The target was an HsdM family class I SAM-dependent methyltransferase from Escherichia coli, possibly a single domain of the full protein. Its site combined helical and strand surfaces with neighbouring loops, and the binder was a nanobody. The effects described here, structures and outcomes alike, came from computation rather than measurement and may not reflect real binding.

Target sequence: TKYDFILTNPPFGKKSGWDNIHIDTHYKGPNLDYYFLEHVIDSLAVNGKAAIILPERFLYDVSKECITLKDKIFQNYNLDCILSIPSGALLPYTAVKLCILFISNPGPTDRIFFYNLNNGEKYSRTNLSLINI

Starting nanobody: QVQLQESGGGLVQPGGSLRLSCSASGSNFLILIMGWYRQALGKQRELVANIKVFGDTIYIDSVKGRFTISRDNAKNMVYLQMNSLKPEDTAVYFCNADPIRRGSTASKQEYWGQGTQVTVSS

Structure prediction before any mutation:
Amino acid sequence: TKYDFILTNPPFGKKSGWDNIHIDTHYKGPNLDYYFLEHVIDSLAVNGKAAIILPERFLYDVSKECITLKDKIFQNYNLDCILSIPSGALLPYTAVKLCILFISNPGPTDRIFFYNLNNGEKYSRTNLSLINI
Amino acid sequence: QVQLQESGGGLVQPGGSLRLSCSASGSNFLILIMGWYRQALGKQRELVANIKVFGDTIYIDSVKGRFTISRDNAKNMVYLQMNSLKPEDTAVYFCNADPIRRGSTASKQEYWGQGTQVTVSS
Repeated sequence: TKYDFILTNPPFGKKSGWDNIHIDTHYKGPNLDYYFLEHVIDSLAVNGKAAIILPERFLYDVSKECITLKDKIFQNYNLDCILSIPSGALLPYTAVKLCILFISNPGPTDRIFFYNLNNGEKYSRTNLSLINI
Repeated sequence: QVQLQESGGGLVQPGGSLRLSCSASGSNFLILIMGWYRQALGKQRELVANIKVFGDTIYIDSVKGRFTISRDNAKNMVYLQMNSLKPEDTAVYFCNADPIRRGSTASKQEYWGQGTQVTVSS
């Protein structure tokens, strides 16, 4: 089934802690959240949009499996925007540094906009009115 | 396709200050990490400081408290404020950039500038 809109905060951590969970993906690495990321993009309808919360380390992950997943996203989807969540904003629930990826179907990705909510560098918030929780 | 241009090097007396600048152009990529490396005569290139797009910084121990890296994400600029300079800081300083998009340039995972000479008089 394909969706026009997906908003998700997937479980993080290692796939090995979830060995009985089967998610049908090409990604076969150790990071559970990357399985959910691939499932999300595969579930987008044409002109569909997703917002997905991920650890910031995804952006810097240079493992072969992550690079392959990133290439799939950049070639076939538009990673429109990355929004940095302030450190500690979700304490005590998690200390992990998080970001939100805004992805639309179809791609390719040409330009990625970056916004940081908590470092004094602000851009117009009218382009970021997507999360009302 | 990122082109890096350093400026701000020069000759300075011990205890003096310099501010290095580096501009990144020719790219519509998000640059995740920008940084400064240095290479003294006869030595290997070494990291001086890195700064992530989110603002996190890493410094080598010998420059902590003396050097400050900063970046302007809107302008794709990185700066290195170098205070309390010592003769051992004499080197060619290179700007470095690591963009998020690697697929079309997998064999060129990092981009480098031409370098700018910093000489602390001796």

Residues are numbered sequentially along each chain, not by an antibody scheme, and all mutations are in the binder. At the start, CDR1 Leu30 and CDR2 Val53 and Phe54 gathered around the target's Phe114. The binder's Leu32, Ile33 and Lys52 lay against target Tyr60, while CDR3 Ile100 and Arg101 met target Phe74. Each design was compared with its parent, the best design up to that point.

The first design, F54Y with R101Y, was predicted to lower affinity. In the binder, Phe54 had contacted the target's Glu56, Leu59, Ser84 and Phe114, with a backbone hydrogen bond to Asn116. Tyr54 still touched Asn116 but lost that bond and the Leu59 contact. Tyr101 kept target Phe74, reached Lys70, and hydrogen-bonded to Asp71 and Gln75. The losses at 54 may have outweighed these gains.

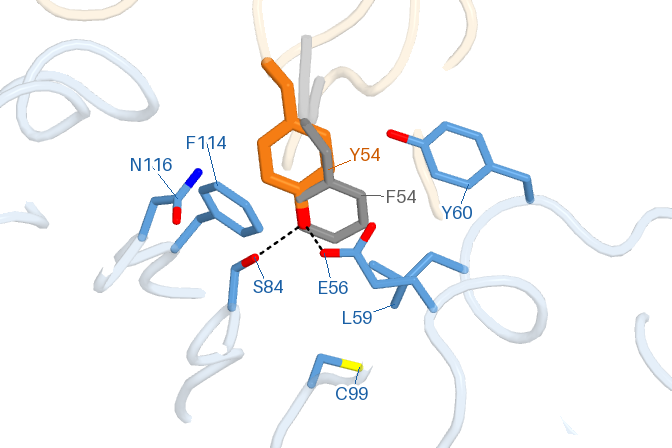
F54Y near target Glu56, Leu59, Phe114 and Asn116, with the old side chain gray, the new one orange and target residues blue. Here and below, any dashes link polar atoms that lie close in one sampled model; a bond that most other predictions lack is treated as absent in the text.

F54H and R101F, compared with the parent, produced much looser predicted binding. The binder could not be placed reliably, so the new contacts were unknown. Histidine offered a smaller, more polar ring for target Leu59 and Phe114, a possible cost that could not be separated from the change beside Phe74.

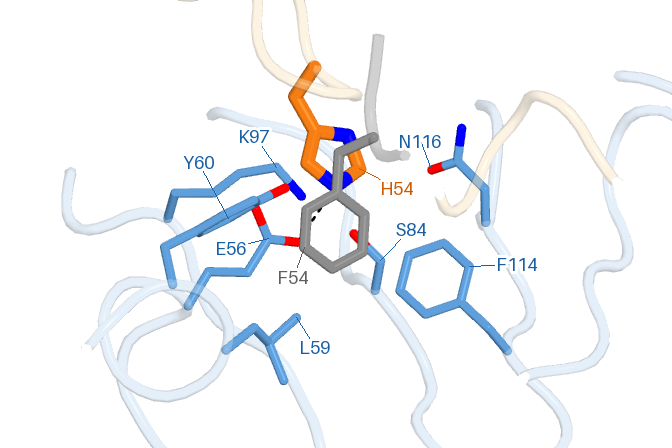
F54H with target Glu56, Leu59, Phe114 and Asn116.

When L30F, K52N, F54D and G103N went in, computed affinity fell sharply, and no dependable pose emerged. The binder's Asp54 replaced a ring with a negative charge where target Glu56 had been a neighbour, and Asn52 shortened a side chain that had reached Tyr60. Either could have hurt, as could the changes at 30, by target Phe114, and 103, which had grazed Asp71.

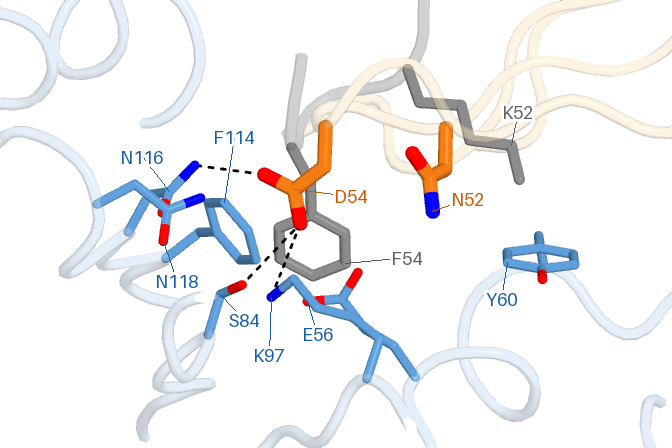
F54D and K52N with target Glu56, Tyr60 and Phe114.

The design with I100P and G103S was expected to bind less avidly than the parent. Its placement was uncertain. Proline removed the isoleucine that had rested on target Phe74, and both mutations would restrict the CDR3 backbone, perhaps disfavouring the bound shape.

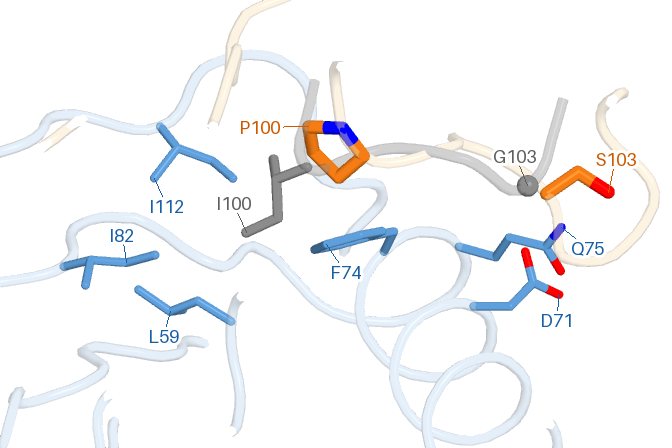
I100P and G103S with target Asp71, Phe74 and Gln75.

Next came N28Y and D56R, and the predicted outcome was a decline in binding. The binder's Asn28 had hydrogen-bonded to target Asp110, including its backbone, while Asp56 had no lasting partner. Losing the small amide may have mattered, but there was no trustworthy pose to show it.

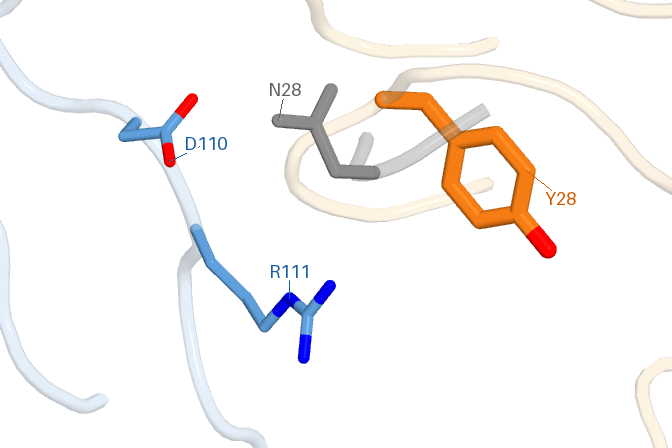
N28Y laid onto the parent's pose, beside target Asp110 and Arg111.

The combination N28L, V53G, F54H and G103A was predicted to be strongly affinity-lowering. No pose was well defined. Leu28 could not make the side-chain hydrogen bonds of asparagine, and Ala103 altered a marginal contact with target Asp71. Gly53 and His54 both reduced the hydrophobic surface available to Phe114, a plausible source of the loss.

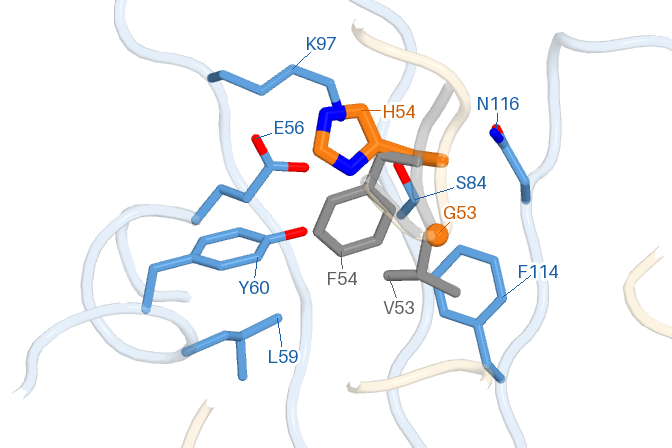
F54H and V53G laid onto the parent's pose, with target Leu59, Tyr60 and Phe114.

L32I with V53T gave far looser modelled binding than the parent. The binder's Leu32 had lain against target Leu59 and Tyr60, and Val53 against Phe114. Isoleucine moved a branch point, and threonine put a hydroxyl into a nonpolar contact. Either might have disturbed the fit, though the complex was too uncertain to tell.

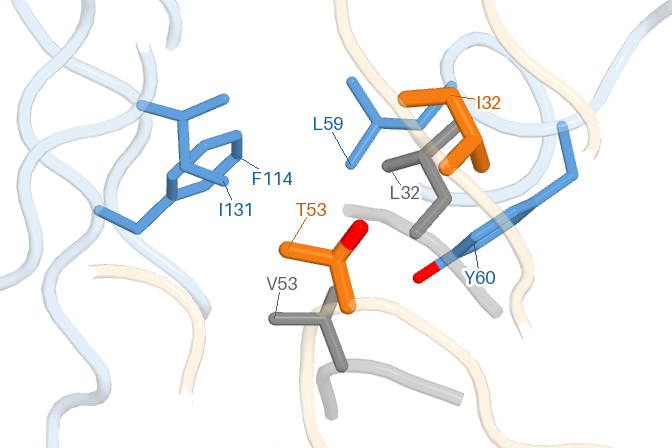
L32I and V53T with target Leu59, Tyr60 and Phe114.

With L30Y, V53I, I100L and R101F in the binder, predicted affinity rose greatly, and this design became the parent. The pose shifted. Leu100 left target Phe74 for Leu59, Tyr60 and Phe114, while Phe101 kept Phe74 and added Leu59 and Lys70. Tyr30 and Ile53 stayed on Phe114, with Tyr30 also reaching Thr126.

Among the unmutated binder residues, Ile31 joined the cluster on target Phe114, Thr105 gained backbone and side-chain hydrogen bonds to Asp71, and Leu32 let go of Leu59 and Tyr60. Fuller coverage of the hydrophobic surface probably explained the gain, although no single mutation could be credited. R101F had also appeared in a much poorer design, so its company evidently mattered.

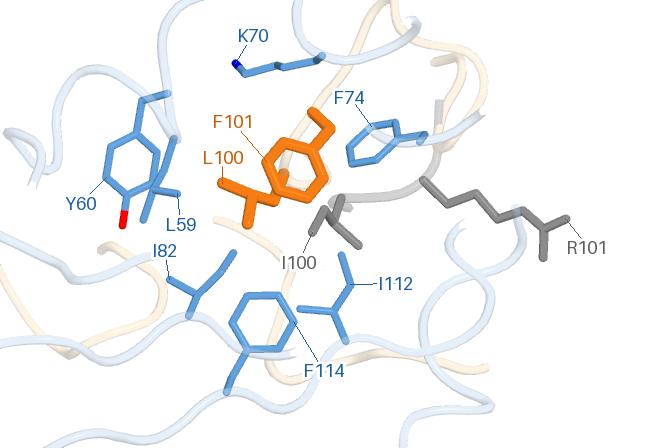
R101F and I100L, with the old binder laid onto the new pose, among target Leu59, Tyr60, Lys70, Phe74 and Phe114.

The Y30F and T105V design was expected to bind more avidly than its parent, and replaced it. Each mutation removed a hydroxyl. The binder's Phe30 kept target Phe114 and Thr126. Val105 gave up the side-chain hydrogen bond to Asp71 but retained the backbone bond and the packing there, and added Phe74 and Gln75. A methyl group seemed to suit this helix face, though the mutations were not tested separately.

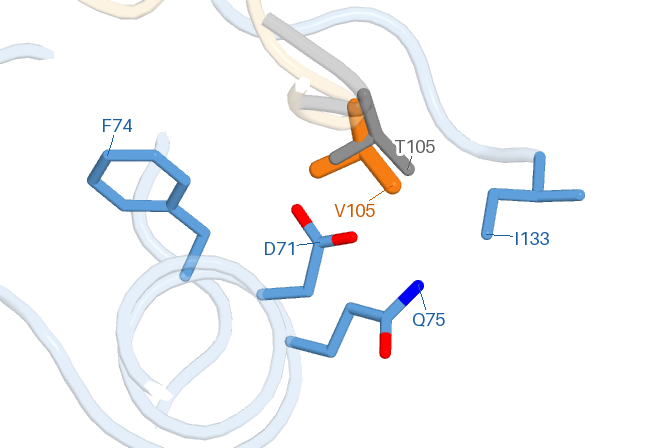
T105V with target Asp71, Phe74 and Gln75.

The mutations F30L, F54L, L100M and F101V brought a steep decline in computed binding. The binder had no reliable placement. All the new side chains were hydrophobic, but rings that had met target Phe114 and Phe74 were gone, and flexible methionine replaced the leucine on Leu59 and Tyr60. Shape and size apparently mattered as well as hydrophobicity.

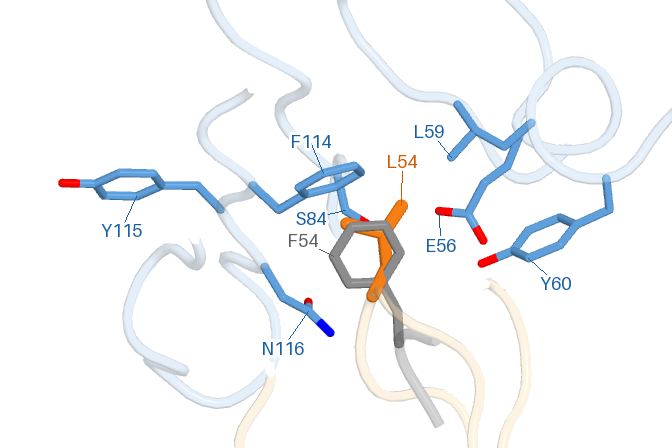
F54L with target Ser84, Phe114 and Asn116.

K52V with V105T was predicted to weaken affinity severely. The pose became indeterminate. Valine probably lacked the reach of the binder's Lys52, which had lain against target Tyr60, and Thr105 returned a hydroxyl to the contact with Phe74 and Gln75. Threonine had been compatible with a defined pose before, which cast some suspicion on K52V.

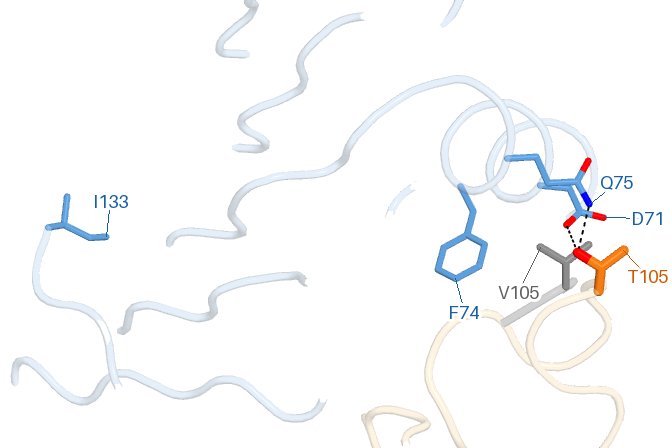
V105T with target Asp71, Phe74 and Gln75.

F30H, K52N, D56R and V105N, set against the parent, gave much looser predicted binding. The binder's Asp56 sat near the like-charged target Glu56, so arginine might have relieved a repulsion. However, the other mutations put smaller or more polar groups where the parent had touched Phe114, Tyr60 and Phe74. With no credible pose, any benefit of the charge reversal remained unknown.

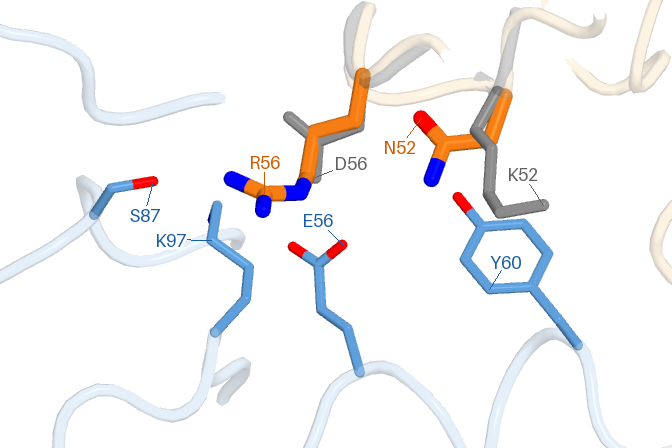
D56R and K52N laid onto the parent's pose, with target Glu56 and Tyr60.

On introducing I31M, L100I, F101N and A106R, modelled affinity dropped a long way. The pose moved, and the binder's Ile100 sat on target Phe74 and Ile112 instead of Leu59, Tyr60 and Phe114. Asn101 retained only Phe74. Met31 lost Phe114 and Leu128, and Arg106 lost Phe74 and Leu130. Ser104 also left Phe74 and Val105 left Asp71, suggesting that the CDR3 contacts depended on one another.

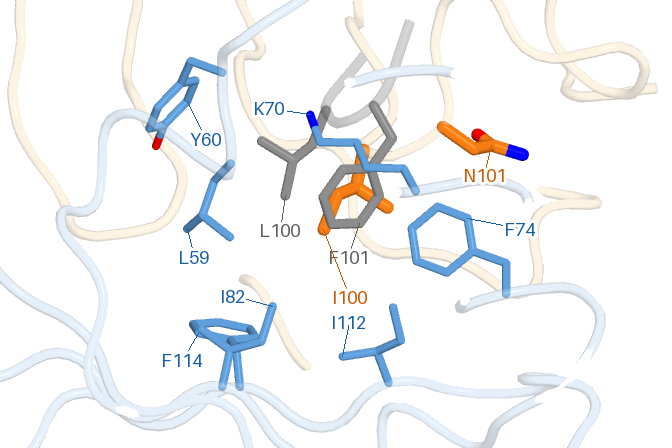
F101N and L100I with target Leu59, Tyr60, Phe74 and Phe114.

The design carrying L32I, I53L, V105S and A106G was likely, by prediction, to bind less avidly than the parent. The binder's Ser105 and Gly106 made no lasting contacts, giving up the hold on target Asp71, Phe74, Gln75 and Leu130. In a shifted pose, Phe30 and Ile31 left Phe114, and Leu100 left Tyr60.

There was perhaps some compensation. The binder's Ile32 reached target Tyr60, and Leu53 added a backbone hydrogen bond to it while keeping Phe114. Asn28 bonded to Ser129, and Phe30 found Ile112 and Arg125.

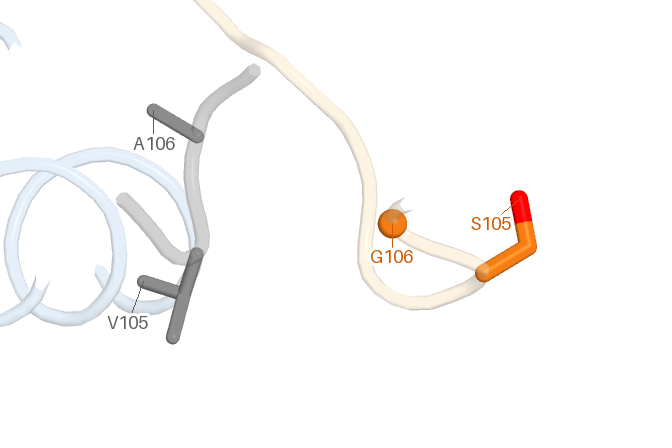
V105S and A106G, with the old binder laid onto the new pose and no target residue near enough to draw.

I53L, V105S and A106G were then combined with K108E, and the predicted outcome was a large decline. The binder's 105 and 106 again detached, and 108 had no steady partner as either lysine or glutamate. Leu53 kept target Phe114, but as the pose changed Ile31 lost it, and Leu100 lost Leu59 and Tyr60. Leu32 took over that pair and Phe30 reached Arg125, apparently without making up the loss. The contacts did not reveal whether Glu108 contributed.

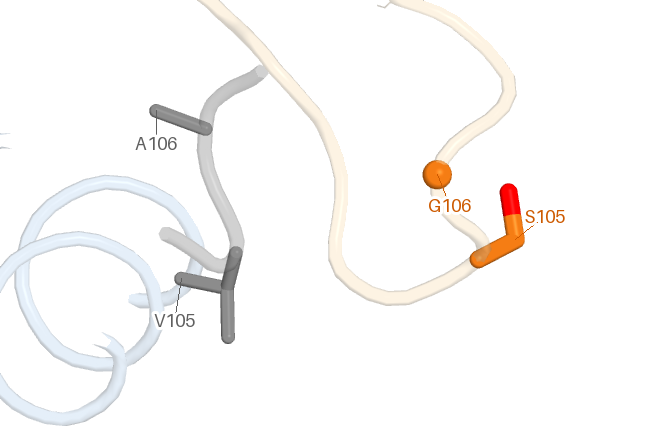
V105S and A106G, with the old binder laid onto the new pose and no target residue in drawing range.

F30L with V105T was computed to be affinity-lowering. The binder's Leu30 only brushed target Ser124, where the phenylalanine had covered Phe114 and Thr126. Thr105 regained its side-chain hydrogen bond to Asp71 but lost Phe74 and Gln75. The polar bond seemed a poor exchange for the packing lost at both positions.

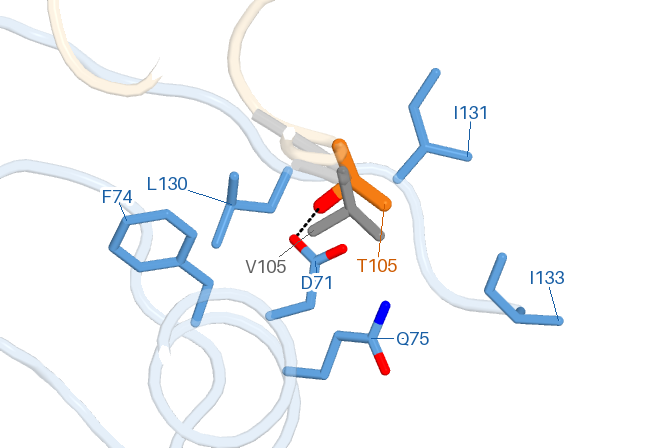
V105T with target Asp71, Phe74, Gln75 and Leu130.

N28G, F30R, I31E and I53G produced far looser predicted binding than the parent. In an altered pose, the binder's Arg30 hydrogen-bonded to the backbone of target Arg125, Thr126 and Leu128, while Glu31 bonded to Ser129 and touched Ile131. Phe101 gained Ile82 and Ile112, but neither glycine held a contact. Positions 30, 31 and 53 had all abandoned Phe114, which bonds to the loop apparently could not replace.

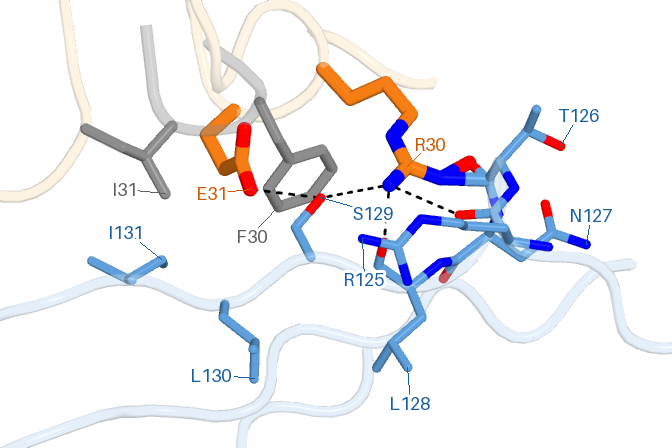
F30R and I31E along the target loop from Arg125 to Ile131.

When I53L and V105T were introduced, predicted affinity fell heavily. The binder's Leu53 still touched target Phe114, but the pose shifted and Thr105 disengaged. Ile31 lost Phe114, Leu100 lost Tyr60, and Ser104 lost Phe74. Every I53L design had shown a shift with those same losses at 31 and 100, whereas Thr105 had held Asp71 in other designs. The branching at 53 may therefore have helped set the pose, although it was never changed alone.

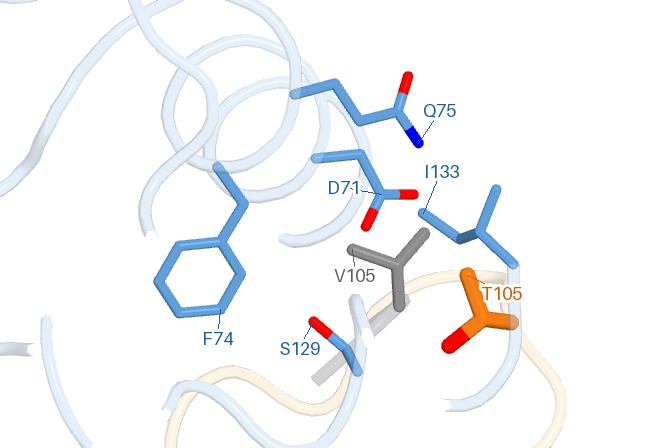
V105T with target Asp71, Phe74 and Gln75.

The best design overall was the parent established by Y30F and T105V. It differed from the start by L30F, V53I, I100L, R101F and T105V, was predicted to bind far better, and had a confidently modelled interface.

Final nanobody: QVQLQESGGGLVQPGGSLRLSCSASGSNFFILIMGWYRQALGKQRELVANIKIFGDTIYIDSVKGRFTISRDNAKNMVYLQMNSLKPEDTAVYFCNADPLFRGSVASKQEYWGQGTQVTVSS

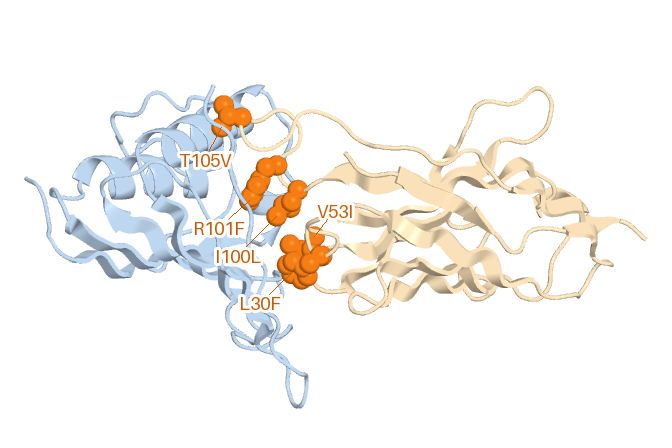
The whole final complex, with the target pale blue, the binder pale orange and side chains that differ from the start as orange spheres.

The predictions favored continuous hydrophobic coverage of the target's Phe114, Leu59, Tyr60 and Phe74. Around Phe114, that meant phenylalanine at binder positions 30 and 54 and isoleucine at 31 and 53. Leucine at 100 bridged to Leu59 and Tyr60, with Ile33 and the long Lys52 also lying against Tyr60. On the Phe74 helix, they favored an aromatic ring at 101 and compact nonpolar side chains at 105 and 106, supported by Ser104 and a backbone hydrogen bond from Val105 to target Asp71.

They disfavored designs that shrank the rings, put charged residues or glycine into the Phe114 cluster, changed the branching at 53 or 100, or traded packing for side-chain hydrogen bonds. The like-charge pairing of binder Asp56 with target Glu56 remained unresolved. Because mutations always came in groups, these preferences were better supported for the combination than for any one position.